Biochemist: What is the target, and where is its site?

Structural biologist: It is the ligand binding domain-containing protein of an AsnC/Lrp transcription regulator from Gammaproteobacteria. The site spans a strand, the neighboring helical surface and nearby loops. Structures and outcomes alike are computed, inferred from a model's assessment of the interface rather than measured.

Biochemist: The target sequence is: MGTMVGTCSVYFDDNPQYLDAALVVFVQIRLTRTSQDIFEEFTKSAYDLPEVQECYLVSGNFDYLIKARVADMAAYRQFLGETLLTLPGVQESTSYVVMEQVKETLALEVPY

Our starting 69-residue minibinder is: GPYKPITERLRLIYRDEKTGERKRVTVILIASAGDNEPEVRERLRRALEEILEDLKRRYPNVEEYEISN

Predicted starting complex, target first:
Amino acid sequence: MGTMVGTCSVYFDDNPQYLDAALVVFVQIRLTRTSQDIFEEFTKSAYDLPEVQECYLVSGNFDYLIKARVADMAAYRQFLGETLLTLPGVQESTSYVVMEQVKETLALEVPY
Amino acid sequence: GPYKPITERLRLIYRDEKTGERKRVTVILIASAGDNEPEVRERLRRALEEILEDLKRRYPNVEEYEISN
Repeated sequence: MGTMVGTCSVYFDDNPQYLDAALVVFVQIRLTRTSQDIFEEFTKSAYDLPEVQECYLVSGNFDYLIKARVADMAAYRQFLGETLLTLPGVQESTSYVVMEQVKETLALEVPY
Repeated sequence: GPYKPITERLRLIYRDEKTGERKRVTVILIASAGDNEPEVRERLRRALEEILEDLKRRYPNVEEYEISN
């Protein structure tokens, strides 16, 4: 498991030729409670996803916090519709698409 | 002048055909804008509209949706 060193900021504008590097997305996931094995099924599936760099079981109003990287907004749409929403047990998902990285340190980034 | 963050969000609820469960999807886009705020906001809303249209094609049982700030 490794986090990419270095960053790129993607400003949403009309010049895609200058967009370089990955778009970072943080996703809050809440799972259904209708199966006792759903957390294990979700974890196994999420672990194998190449777009997913980090996945944490968290306490609070949702269950997992995911950090993912995709190439651009079109790739994000595909990731959301074909991959995220098809993970086992996903009842709610909230994506925060990082459009500008204002500061990068060793500090943990968590959506509020 | 100085830039400030502009936020636009998509909220969508659809019903899973196999389980009958309602599923909620939220997508939040944030960008920096200065004097061009209306233009930046419109671009964020168009991006969310593209996401919305893609989700509607993939999940035909959309019950509710809203794009807002």

The first round makes p.Arg24Met/p.Val27Leu/p.Ile28Pro in the binder's second strand. Arg24 pairs backbones with target Gln91 and Ser93, Ile28 pairs with target Ser95 and Val97, and Val27 touches target Tyr76. Which way, if any, would binding move?

Structural biologist: Sharply downward, in the prediction, with no reliable placement for the binder. Proline lacks an amide hydrogen and probably interrupts the strand pairing, though the other mutations may contribute.

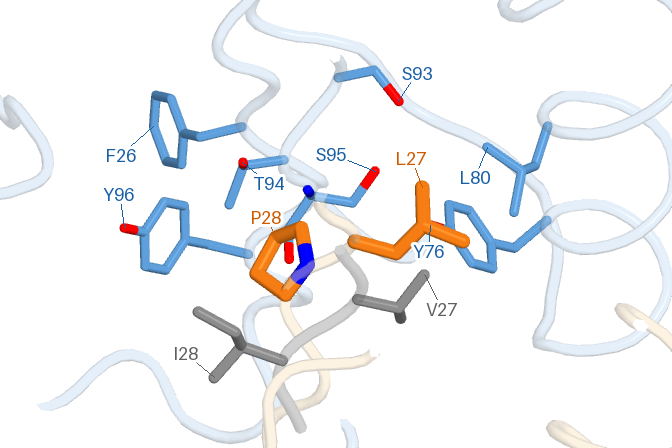
Mutations p.Val27Leu/p.Ile28Pro are overlaid on the earlier pose near target Tyr76, Ser95 and Tyr96, with old side chains gray, new ones orange and target residues blue. Each close-up shows one of several predicted models, with close polar atoms joined by dashes; only those that persist from model to model count as bonds in the text.

Biochemist: Take p.Ile30Val/p.Ile51Asp/p.Tyr59Phe. Ile30 grazes target Val97 and Met99, helical Ile51 rests on target Met73, Tyr76 and Arg77, and Tyr59 hydrogen-bonds to target Gly81's backbone. Harmful or helpful?

Structural biologist: Harmful, the model suggests. Asp51 forms a salt bridge with target Arg77 but leaves Met73 and Tyr76, and Phe59 loses the hydrogen bond. A charge beside that hydrophobic patch is a plausible cost.

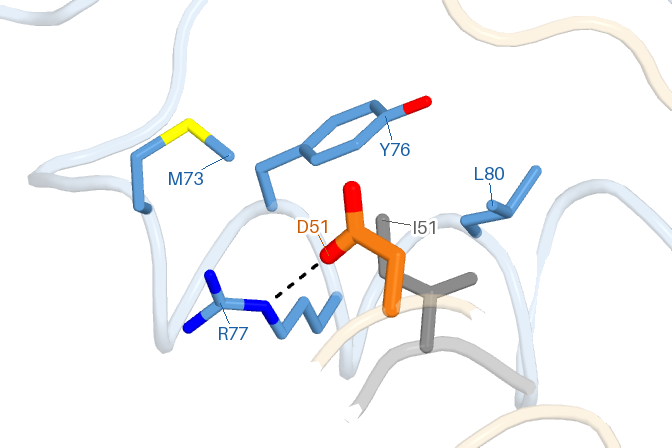
Mutation p.Ile51Asp is shown with target Met73, Tyr76, Arg77 and Leu80.

Biochemist: In the helix, Arg43 and Ala47 have no consistent target contact, while Asp54 touches target Arg77. How does p.Arg43Asn/p.Ala47Pro/p.Asp54Pro compare with the working design?

Structural biologist: It probably underperforms. The binder shifts, losing Leu55's contact with target Leu80 and Arg58's salt bridge to target Glu82. Two prolines likely distort the helix.

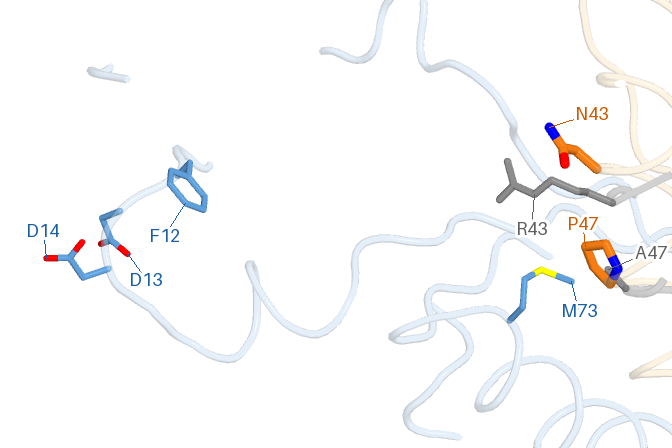
Mutations p.Arg43Asn/p.Ala47Pro are shown with target Phe12, Asp13, Asp14 and Met73.

Biochemist: Helical Glu50 forms a salt bridge with target Arg77. With p.Glu50Leu, would the binder hold more firmly?

Structural biologist: No, about as firmly as before, by prediction. Leu50 still lies against that arginine, and binder Asp54 takes over the salt bridge, which may compensate.

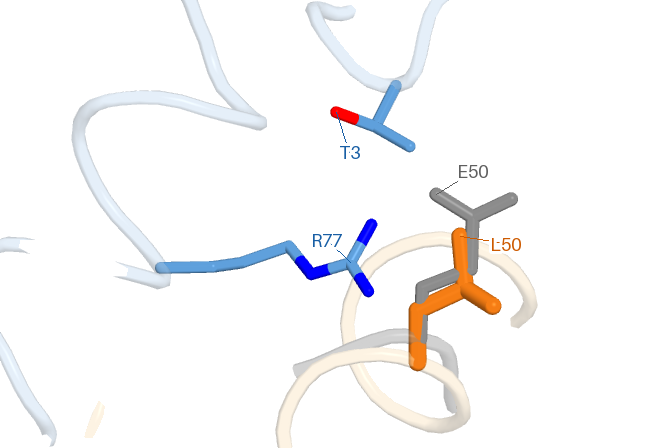
Mutation p.Glu50Leu is shown with target Thr3 and Arg77.

Biochemist: Loop residue Tyr59 touches target Leu85 besides bonding to Gly81. Where would p.Tyr59Phe alone move binding?

Structural biologist: It is predicted to stay put. The ring still meets target Leu85, so the hydroxyl seems dispensable. That points to the other mutations in round two.

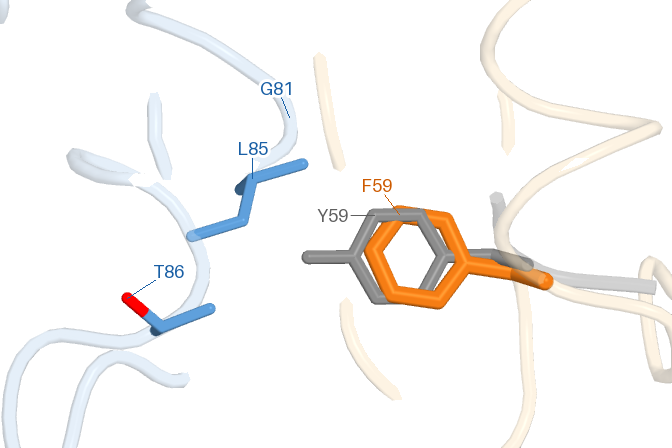
Mutation p.Tyr59Phe is shown with target Gly81, Leu85 and Thr86.

Biochemist: Next is p.Leu29Glu/p.Ala47Leu/p.Glu50Asp. Strand residue Leu29 touches target Val97, Ala47 lacks a regular partner, and Glu50 pairs with target Arg77. Does this help or hurt?

Structural biologist: It appears very harmful, and the model finds no convincing complex. Burying glutamate against target Val97 could explain that, but this round cannot separate the mutations.

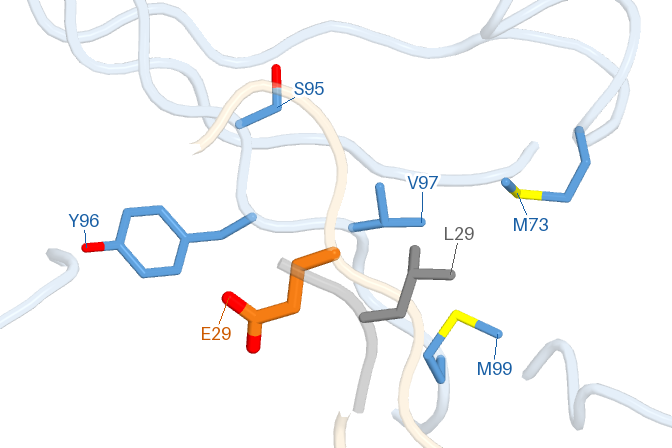
Mutation p.Leu29Glu is overlaid on the earlier pose near target Met73, Val97 and Met99.

Biochemist: Lys23 brushes target Leu85, Val90 and Gln91, Thr26 pairs with target Ser93 and Ser95, and helical Leu44 makes no lasting target contact. Assess p.Lys23Glu/p.Thr26Leu/p.Leu44Gln against the working design.

Structural biologist: It probably falls far short, and its placement is uncertain. Leucine favors strands less than threonine does, and glutamine might weaken the binder's core, but the contacts offer no clear cause.

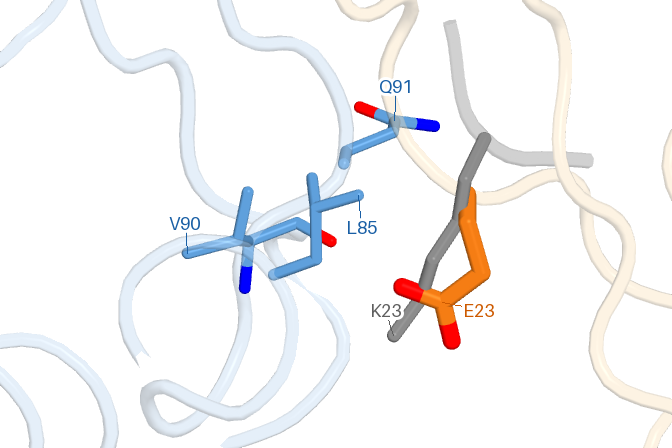
Mutation p.Lys23Glu is overlaid on the earlier pose near target Leu85, Val90 and Gln91.

Biochemist: Val27 sits on target Tyr76, Ile28 on target Tyr96, and Ala47 is still unengaged. Would p.Val27Ser/p.Ile28Val/p.Ala47Met tighten the grip?

Structural biologist: No, the predicted grip is much the same. Ser27 hydrogen-bonds to target Tyr76, Val28 preserves the pairing, and Met47 reaches target Phe12 and Met73. Gains and losses may cancel.

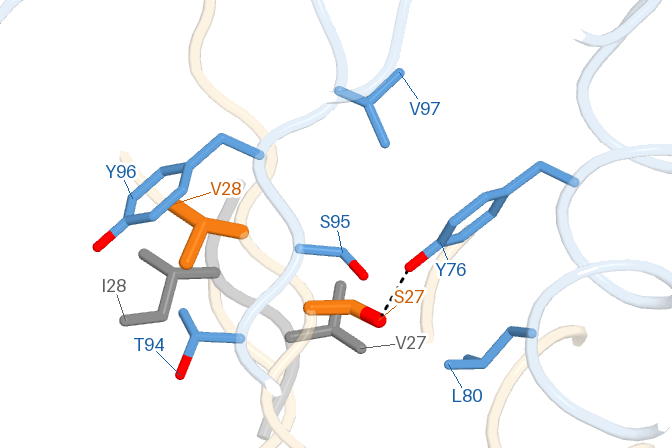
Mutations p.Val27Ser/p.Ile28Val are shown with target Tyr76, Leu80 and Tyr96.

Biochemist: Consider p.Lys23Ser/p.Ile28Thr/p.Leu44Phe. Lys23 only skims the target, Ile28 pairs with its strand beside Tyr96, and Leu44 stays off the interface. In which direction would binding go?

Structural biologist: Steeply downward, the model predicts, with no dependable binding arrangement. Threonine adds polarity beside target Tyr96, and phenylalanine may crowd the binder's fold. Neither explanation is tested separately.

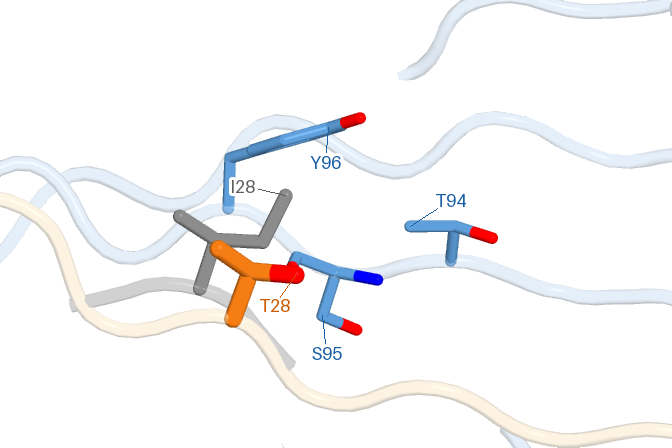
Mutation p.Ile28Thr is shown with target Thr94, Ser95 and Tyr96.

Biochemist: Neither loop residue Tyr3 nor Ala47 holds a target contact, while Glu50 pairs with target Arg77. Is p.Tyr3Glu/p.Ala47Asp/p.Glu50Leu harmful or helpful?

Structural biologist: Helpful, by prediction, and it becomes the working design. Asp47 touches target Met73, Leu50 rests on target Arg77, and Asp54 gains the salt bridge. Glu3 stays clear. Since p.Glu50Leu alone changed little, the gain presumably needs at least one other mutation, though the contacts do not say which.

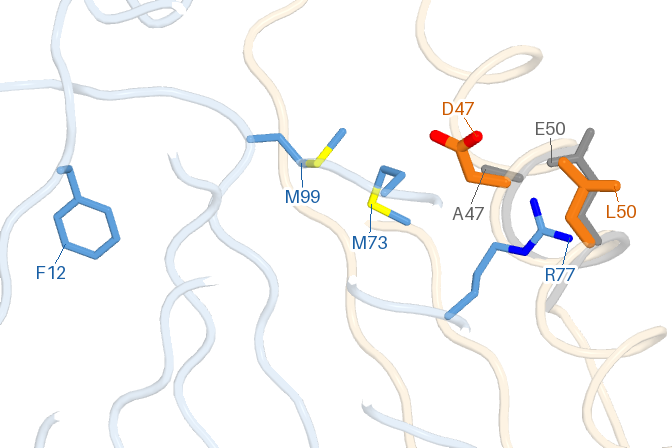
Mutations p.Ala47Asp/p.Glu50Leu are shown with target Phe12, Met73, Arg77 and Met99.

Biochemist: Ile28 still pairs with target Ser95 and Val97 and leans on Tyr96. How does p.Ile28Val alone measure up?

Structural biologist: It probably matches the working design. All those contacts survive, likely because valine is also hydrophobic and beta-branched. Isoleucine stays.

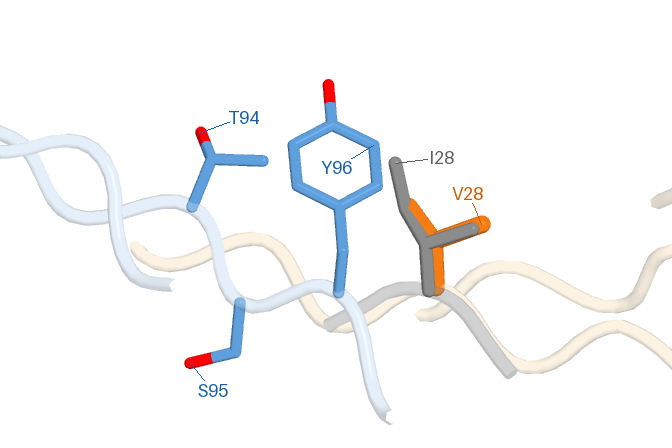
Mutation p.Ile28Val is shown with target Thr94, Ser95 and Tyr96.

Biochemist: Arg24 pairs with target Gln91 and Ser93 and lies against Glu92. Would p.Arg24Lys give a firmer hold?

Structural biologist: No, the expected hold is similar. Lysine keeps the charge and those contacts, which apparently suffices, although binder Lys23 loses a hydrogen bond to target Val90's backbone.

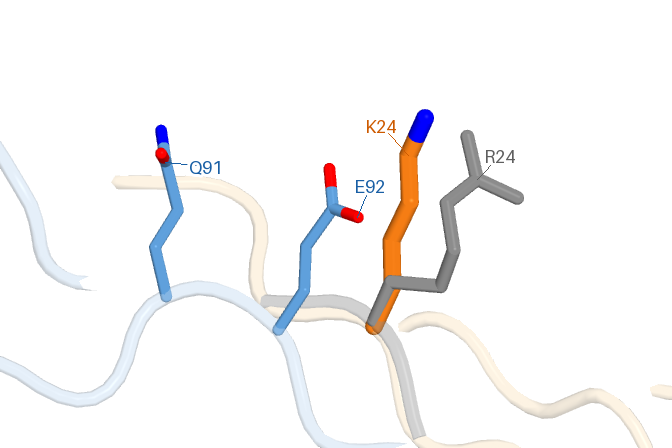
Mutation p.Arg24Lys is shown with target Gln91 and Glu92.

Biochemist: Thr26 touches target Thr94 between its backbone partners, Ser93 and Ser95. Would p.Thr26Val shift binding either way?

Structural biologist: No shift is predicted. Valine keeps these contacts, and binder Arg24 gains a salt bridge to target Glu92. The branched shape seems to serve without the hydroxyl.

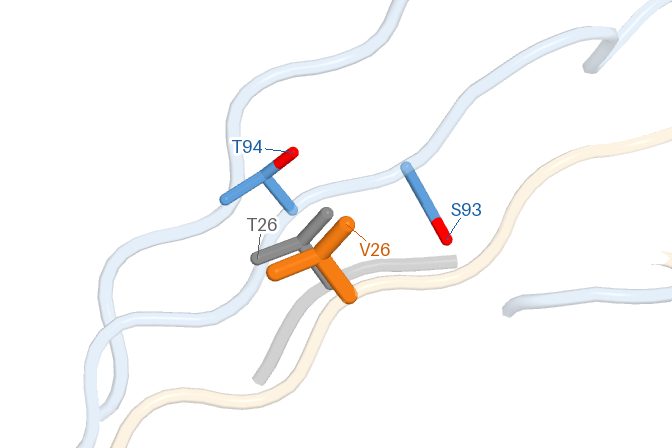
Mutation p.Thr26Val is shown with target Ser93 and Thr94.

Biochemist: In the working design, Ile51 contacts target Tyr76 and Arg77. Is p.Ile51Val a help or a hindrance?

Structural biologist: A help, the model indicates, so it is carried forward. Val51 retains only the contact with target Arg77, so contacts do not explain the gain. Perhaps a smaller side chain seats the helix more comfortably while staying nonpolar, unlike the earlier aspartate.

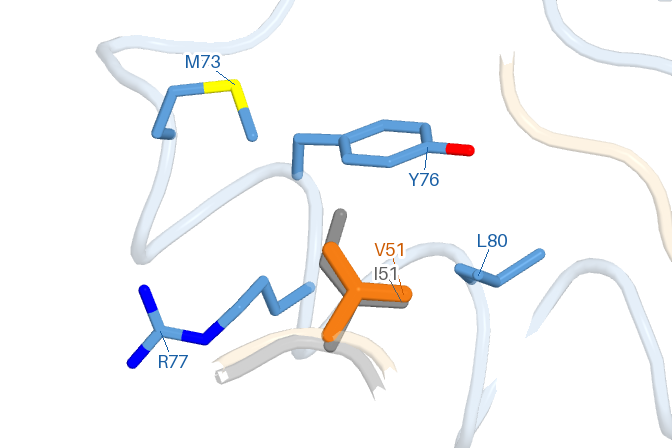
Mutation p.Ile51Val is shown with target Met73, Tyr76, Arg77 and Leu80.

Biochemist: Ile28 lies on target Tyr96, Ile30 grazes target Met99, and helical Leu55 meets target Leu80. Weigh p.Ile28Phe/p.Ile30Glu/p.Leu55Glu against the working design.

Structural biologist: It probably does far worse. Phe28 keeps the pairing and Glu30 contacts target Met99, but Glu55 hardly reaches target Leu80, and binder Tyr59 loses target Gly81 and Leu85. A charge among those leucines is the likeliest culprit, though it is not isolated.

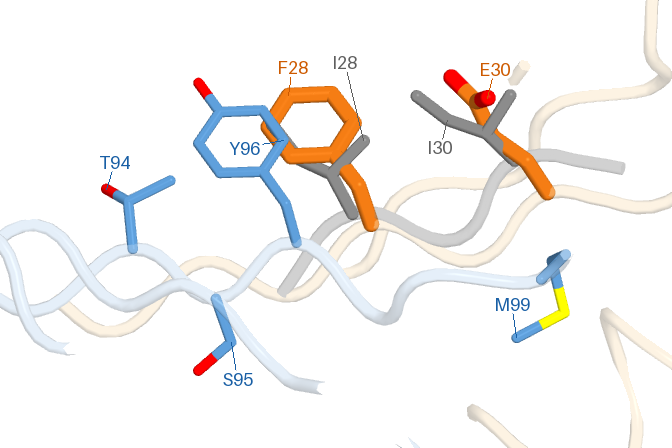
Mutations p.Ile28Phe/p.Ile30Glu are shown with target Thr94, Tyr96 and Met99.

Biochemist: At the strand's end, Ala31 brushes target Met99 and Ser32 brushes target Glu100. Helical Arg58 touches target Gly81 and Glu82, hydrogen-bonding to the glycine's backbone. With p.Ala31Trp/p.Ser32Val/p.Arg58Leu, would the binder hold on better?

Structural biologist: Yes, more firmly, in the prediction, and these are kept. Trp31 settles on target Met99, Val32 on target Val102, and Leu58 on target Gly81. Binder Ile30 now pairs backbones with target Val97 and Met99 and touches Tyr96. Longer pairing and added hydrophobic contact plausibly explain the gain, but no single mutation can be credited.

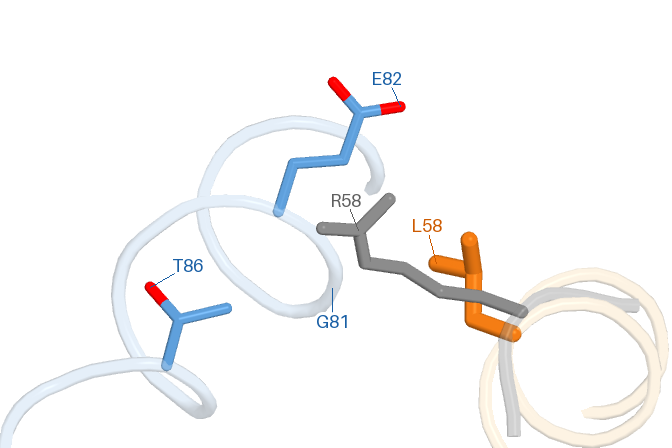
Mutation p.Arg58Leu is shown with target Gly81, Glu82 and Thr86.

Biochemist: Which design is best overall?

Structural biologist: That one, carrying p.Tyr3Glu/p.Ala31Trp/p.Ser32Val/p.Ala47Asp/p.Glu50Leu/p.Ile51Val/p.Arg58Leu. Its interface is confidently modelled, and it is predicted to bind far better than the start. Its sequence is: GPEKPITERLRLIYRDEKTGERKRVTVILIWVAGDNEPEVRERLRRDLELVLEDLKRLYPNVEEYEISN

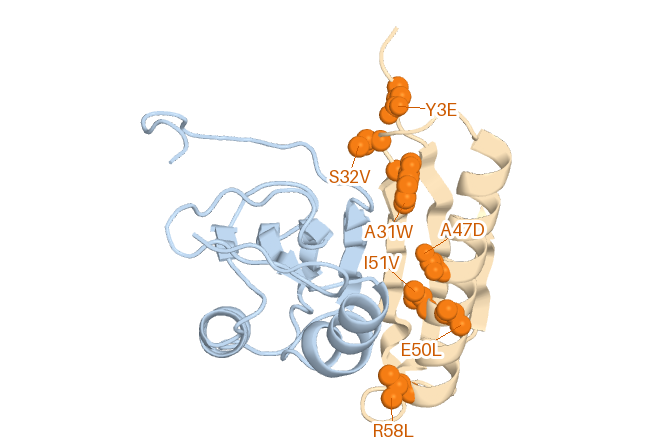
The whole final complex shows the target in pale blue and the binder in pale orange, with side chains that differ from the start as orange spheres.

Biochemist: So what does this target want from a binder?

Structural biologist: The predictions favor a strand whose positions 24, 26, 28 and 30 pair with the target's backbone from Gln91 to Met99. Arginine or lysine suits 24, threonine or valine suits 26, and isoleucine or valine suits 28. Nonpolar residues at binder 25, 29, 31 and 32 cover target Leu80, Leu85, Val97, Met99 and Val102.

On the binder's helix, they favor valine at 51, with Leu50 and Asp54 flanking target Arg77 and Asp47 beside target Met73. Leu55 meets target Leu80, Leu58 covers target Gly81, and an aromatic ring at 59 meets target Leu85.

They disfavor prolines in the pairing strand or helix, and acidic residues at 29, 51 or 55, although each of those warnings comes from mutations made in combination.